Client: The target is cytokinin riboside 5'-monophosphate phosphoribohydrolase from Actinomycetes: MSADQPAICVYCASGPVDEEYLRLAVDLGTGLAQAGLSLVSGGGNISMMGSIARATRSAGGRTIGVIPEHLMAKEVADLDADELIVTDTMRERKRLMEELSDGFVTLPGGIGTLEEFFETWTGGYLGEHDKPVVIVNLDGFYDPLLDWLRVLQTRGFVSEYALDRLIVVETAADAIAQLTRR

The starting minibinder is: GFERAKRLYAALSPEEQEEARQEFARLYYELVVALARALSGDGSRPPPDVRIRAADFDRVFERVFQ

Structure prediction before any mutation:
């Protein structure tokens, strides 16, 4: 009965960040739970990744972590997750996070976060999935990236269709609203 | 079978109980992963994912300590 609620994959930082990004992670985790959405994360217990998982559970939501064995110590595996899936490689971690999820949200983060974002966005516009791809542009954090993507469009490297597949929001609440549209 | 463990755990403060639970969880998760890897056929590629549910850990923890 309650086992098949939709799951949302969240890509975010796992290293030290300023407090405003931790608050964003908390807001999103709380919002996911309140909307009846499960969290799929990289399975780490620190920084934004840890904060969103704890916030989701505190608000009554279900959490699934996916972590490669060799990162369990470095990222401090989230042993409180409702399910922790230990993978052999980073590639399998990413594949499984995508497979488990009905939508994707990218929060502020670094290279690993952006790598995950581009993989899922590309998969969407190439037709490998039809799941929503949301990016949270907190206080203009992603403005330089988004501006460059528009340049790529004007130069013919990125189609209008690809950009139309990307959902840009500014807050956790707006991300939740986009994920719950039917 | 686990009466001594249950008495020792019950005697701990709430903070000490949570620390013990976390330490036992680390050992349990490591053991489950190690056993899953050992039982996989040699030469399998890719190795299977190891799924560990909090509910399964809770049942083991309860049997041993509660």
């Amino acid at each position: 009965m309650s086992a098949d609620q939709p799951a949302i994959c969240v890509y975010c930082a796992s290293g030290p960040v300023d407090e405003e990004y931790l608050r964003l992670a908390v807001d999103l985790g709380t919002g996911l739970a309140q909307a009846g959405l499960s969290l799929v994360s990289g399975g780490g217990n620190i920084s934004m990744m840890g904060s969103i998982a704890r916030a989701t559970r505190s608000a009554g939501g279900r959490t699934i972590g996916v972590i490669p064995e060799h990162l369990m110590a470095k990222e401090v595996a989230d042993l409180d997750a409702d399910e922790l899936i230990v993978t052999d490689t980073m590639r399998e971690r990413k594949r499984l996070m995508e497979e488990l999820s009905d939508g994707f949200v990218t929060l502020p983060g670094g290279i690993g976060t952006l790598e995950e974002f581009f993989e899922t966005w590309t998969g969407g516009y190439l037709g490998e999935h039809d799941k929503p791809v949301v990016i949270v542009n907190l206080d203009g954090f992603y403005d330089p990236l988004l501006d460059w993507l528009r340049v790529l469009q004007t130069r013919g490297f990125v189609s209008e269709y690809a950009l139309d597949r990307l959902i840009v929001v500014e807050t956790a609440a707006d991300a939740i609203a986009q994920l719950t549209r039917r | 079978g686990f009466e001594r463990a249950k008495r020792l755990y019950a005697a701990l403060s709430p903070e000490e109980q949570e620390e013990a639970r976390q330490e036992f969880a680390r050992l349990y998760y490591e053991l489950v992963v190690a056993l899953a890897r050992a039982l996989s056929g040699d030469g399998s590629r890719p190795p299977p994912d190891v799924r560990i549910r909090a509910a399964d850990f809770d049942r083991v923890f309860e049997r041993v300590f509660q």

Consultant: Every structure and binding outcome here is a prediction from modeling, not a measurement.

Client: Binder Arg51 forms a salt bridge with target Glu83 and rests against target Ile85. What would you expect from Arg51→His?

Consultant: Expect roughly unchanged binding. Histidine hydrogen-bonds to Glu83 and still touches Ile85, so a full positive charge seems dispensable here. The parent stays.

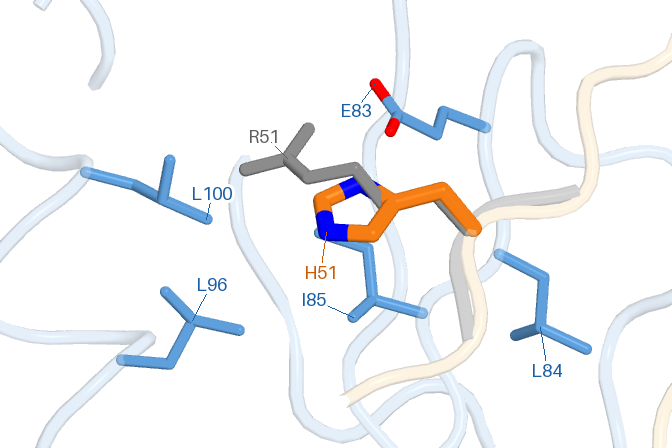
Arg51→His near target Glu83 and Ile85, with the old side chain gray, the new one orange and target residues blue. These views use one predicted model apiece and draw its polar contacts as dashes; only those that persist from model to model count as bonds in the text.

Client: Binder Tyr29 lies against target Leu79 and Leu84, while binder Arg53 only grazes target Asp82 and Glu83. Do Tyr29→Lys and Arg53→Met together reduce binding?

Consultant: Yes, predicted binding falls sharply. Lys29 contacts target Met72 and Leu79 but not Leu84, Met53 leans on Glu83, and binder Arg26 loses Leu79. A charge among leucines may be costly, though this variant cannot separate the two mutations.

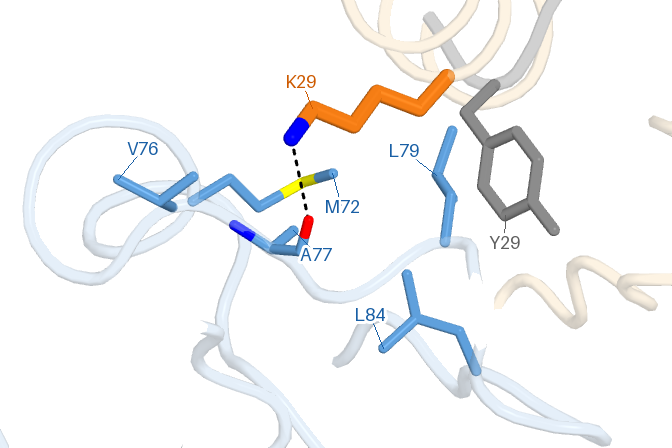
Tyr29→Lys with target Met72, Leu79 and Leu84.

Client: Judge Tyr29→Lys alone, replacing that ring beside the two leucines. Does binding drop?

Consultant: Yes, it is predicted to drop steeply, with no reliable bound arrangement emerging. This mutation is damaging by itself, probably because a thin, charged chain cannot cover the hydrophobic patch as a broad ring does.

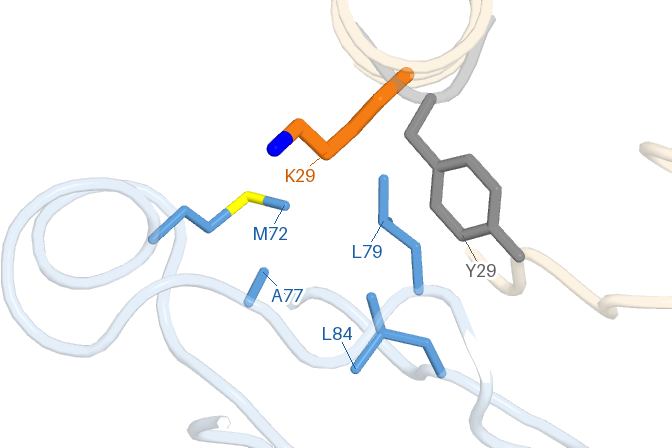
Tyr29→Lys near target Leu79 and Leu84.

Client: Ile52, in the binder's strand, makes a backbone hydrogen bond with target Leu84. Does Ile52→Val weaken binding?

Consultant: Yes, the prediction is weaker. The backbone bond survives, while binder Arg26 again loses target Leu79. Isoleucine's extra carbon may help seat the binder, but the contacts give no clear explanation.

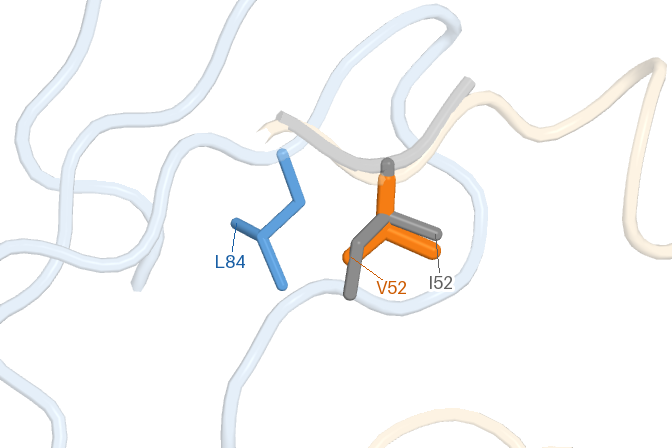
Ile52→Val beside target Leu84.

Client: Binder Arg37 forms a salt bridge with target Glu69. Assume Arg37→His were introduced. Is binding predicted to drop?

Consultant: Yes, by a lot, and the binder's placement becomes uncertain. Histidine is shorter and mostly neutral, so it probably cannot sustain the link to this glutamate.

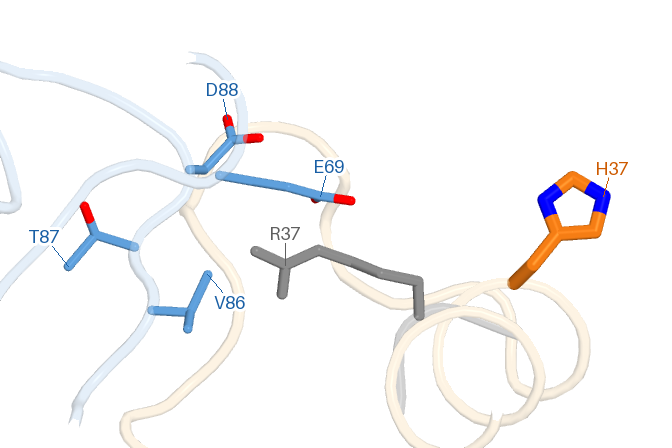
Arg37→His, overlaid on the parent's pose, with target Glu69 and Asp88.

Client: Rate Tyr29→Val with Arg51→Met as positive, negative or null for affinity. The original binder residues meet target Leu79 and Leu84, and target Glu83 and Ile85, respectively.

Consultant: Strongly negative in the prediction, with no trustworthy docking. Valine may be too small to cover the leucines, and methionine offers Glu83 little polar complement. Either or both could be responsible.

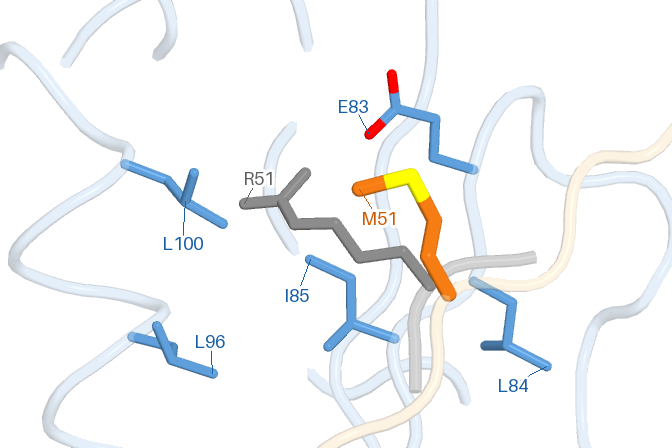
Arg51→Met near target Glu83 and Ile85.

Client: Binder Arg21 makes a salt bridge with target Asp80. Binder Ala54 nestles against target Asp82, their backbones hydrogen-bonded. What would you expect from Arg21→Met plus Ala54→Leu?

Consultant: Expect much weaker binding, likely. The model finds no convincing complex. Methionine removes a charge pair and leucine may crowd the target's loop, but their effects are not separated.

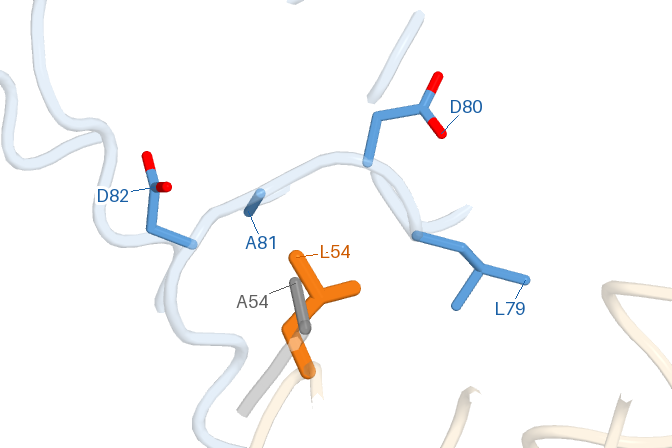
Ala54→Leu near target Asp80, Ala81 and Asp82.

Client: Binder Ala10 has no lasting target contact, and Pro47, in a binder loop, touches target Asp88. Do Ala10→Ser and Pro47→Met reduce binding?

Consultant: No, they increase predicted binding, and this variant becomes the parent. Ser10 stays off the interface. Met47 contacts target Val86 and Asp88 and makes a backbone hydrogen bond to Asp88. Binder Arg37 gains a salt bridge to Asp88 too, while binder Arg26 loses target Leu79. Replacing proline frees a backbone NH, which could explain the new hydrogen bond, though neither mutation is assessed alone.

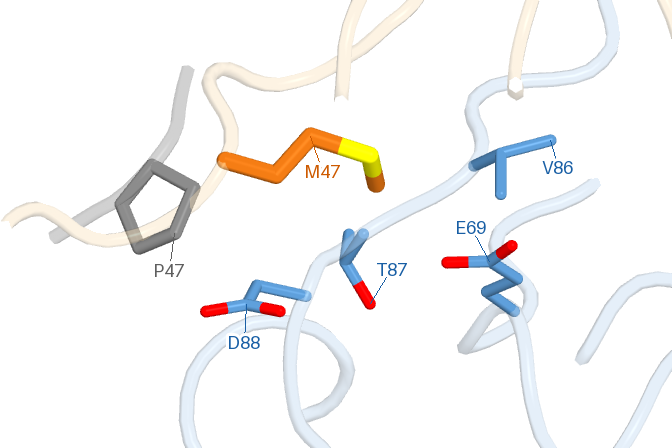
Pro47→Met with target Val86 and Asp88.

Client: Asp49, just before the binder's strand, sits against target Ile85 and Glu92. Judge the Asp49→Pro variant: does binding drop?

Consultant: No, predicted binding climbs. Pro49 lies against target Glu92 and Leu96. The likely benefit is removing a negative charge beside Glu92, and the nonpolar ring may also suit Leu96 and steady the loop. The parent now carries Ala10→Ser, Pro47→Met and Asp49→Pro.

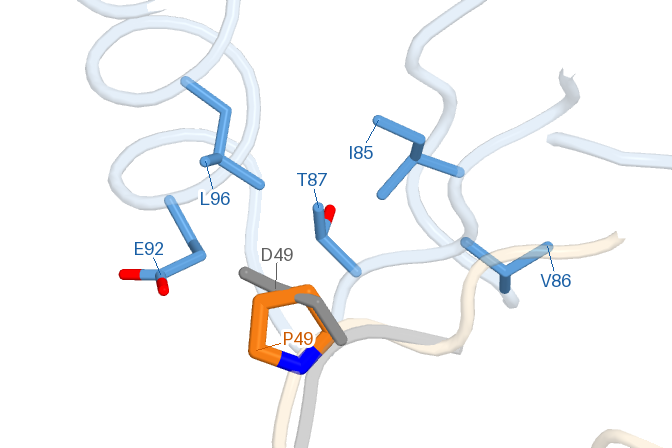
Asp49→Pro near target Ile85, Glu92 and Leu96.

Client: Gly1, at the binder's tip, makes no steady target contact. Does Gly1→Ser weaken binding?

Consultant: No, predicted binding looks unaffected. Serine does not engage the target either, and the parent keeps glycine.

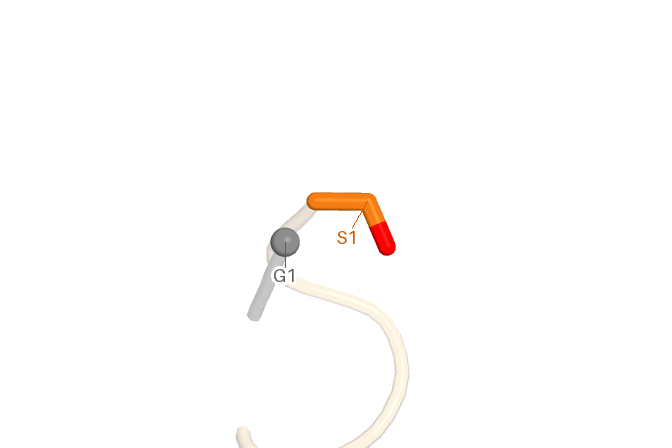
Gly1→Ser, with no target residue close enough to draw.

Client: Binder Pro46 brushes target Asp88, and binder Ile52 has its backbone bond to target Leu84. Assume Pro46→Asn and Ile52→His were introduced. Is binding predicted to drop?

Consultant: Yes, it is predicted to drop. Asn46 remains peripheral. His52 keeps the backbone bond and adds contact with Leu84, and binder Gln22 gains a hydrogen bond to target Asp80. These gains don't explain the loss. Isoleucine may fit better, or Pro46 may usefully stiffen the loop.

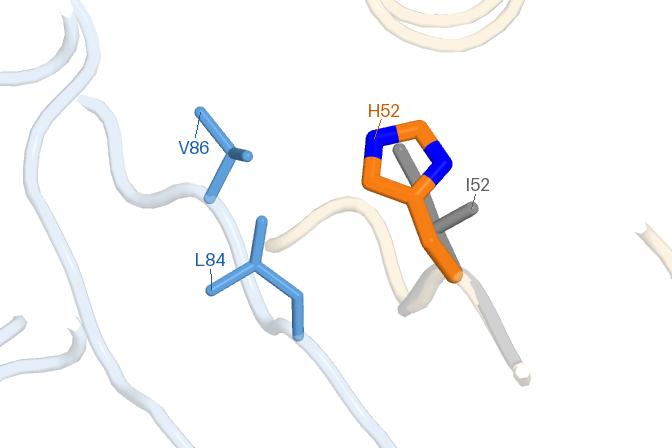
Ile52→His beside target Leu84 and Val86.

Client: In the current parent, binder Arg26 rests on target Leu79, and binder Tyr29 on target Leu79 and Leu84. Rate Arg26→Leu with Tyr29→Lys for affinity.

Consultant: Very negative, according to the model. Leu26 scarcely reaches Leu79. Lys29 touches both leucines, but proximity apparently cannot replace suitable chemistry. This fits the earlier result for lysine alone, leaving the share of Arg26→Leu unknown.

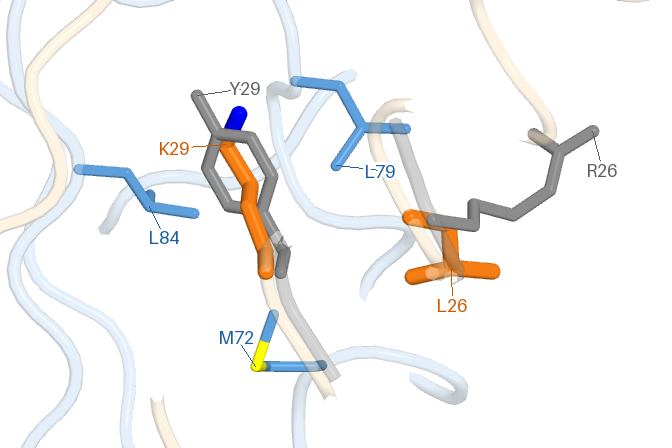
Tyr29→Lys and Arg26→Leu with target Met72, Leu79 and Leu84.

Client: Neither binder Leu35 nor binder Arg45 consistently touches the target. What would you expect from Leu35→Glu with Arg45→Lys?

Consultant: Expect about the same binding. Neither replacement engages the target, which probably explains the tolerance. The parent is retained.

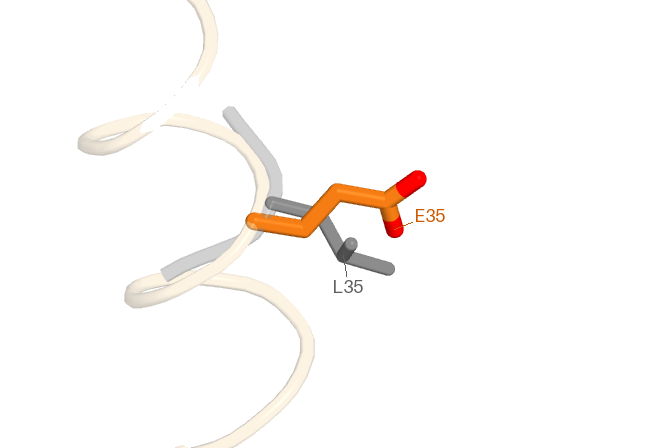
Leu35→Glu, with no target residue near enough to show.

Client: Binder Arg21 pairs with target Asp80, and binder Ala25 just skims target Leu79. Do Arg21→Asn and Ala25→Phe reduce binding?

Consultant: Yes, the predicted reduction is large. Phe25 settles against Leu79, but Asn21 has no stable target contact. The added hydrophobic contact may fail to repay the lost salt bridge, or the ring's bulk may itself be a problem.

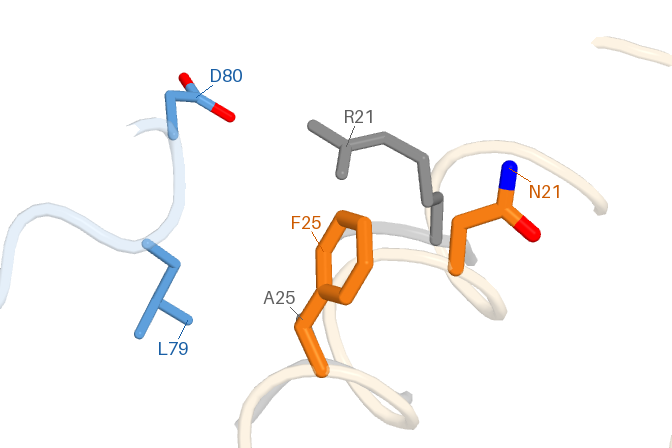
Ala25→Phe and Arg21→Asn with target Leu79 and Asp80.

Client: Judge Arg21→Tyr with Arg37→Tyr. These binder arginines form salt bridges, the first to target Asp80 and the second to target Glu69 and Asp88. Does binding drop?

Consultant: Yes, it drops heavily in the prediction. Tyr21 makes no lasting contact, Tyr37 only hydrogen-bonds to Asp88, and binder Val33 loses target Glu69. Neutral rings seem poor substitutes for arginines on this acidic surface.

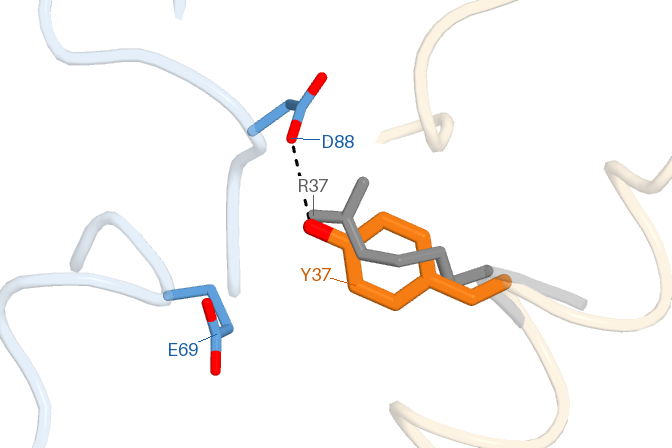
Arg37→Tyr with target Glu69 and Asp88.

Client: Which design comes out best overall?

Consultant: The parent carrying Ala10→Ser, Pro47→Met and Asp49→Pro, which has a confidently modeled interface and better predicted binding than the start: GFERAKRLYSALSPEEQEEARQEFARLYYELVVALARALSGDGSRPMPPVRIRAADFDRVFERVFQ

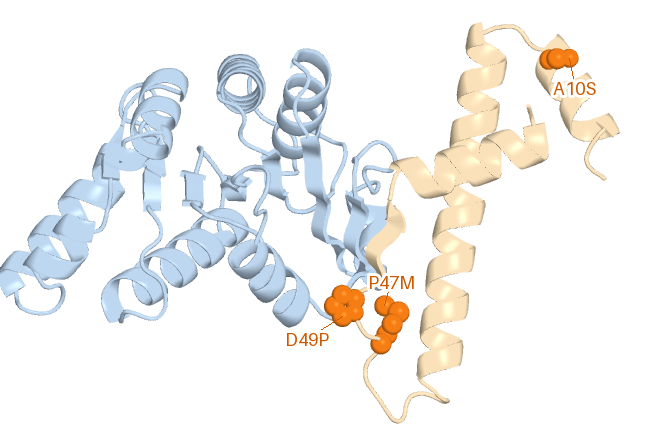
The final complex, with the target pale blue, the binder pale orange and side chains that differ from the start as orange spheres.

Client: What does this target want from a binder?

Consultant: The predictions favor a binder strand whose Val50 and Ile52 pair backbones with target Val86 and Leu84, followed by Ala54 bonding to target Asp82. Isoleucine is preferred to valine at 52, while position 51 accepts arginine or histidine opposite target Glu83.

On the binder's helix, they favor the broad ring of Tyr29 over target Leu79 and Leu84, Val33 against target Val86, and a long, positive Arg37 reaching target Glu69 and Asp88. Arg21 opposite target Asp80 also looks worth keeping, though it is never mutated alone. In the binder's loop, they favor uncharged Pro49 beside target Glu92 and Leu96, and probably Met47, with its backbone bond to Asp88.

They argue against lysine at binder position 29, an acid at 49, and neutral replacements for the arginines at 21 and 37. Extra contacts do not guarantee better predicted binding, and the variants confined to positions off the interface make little difference.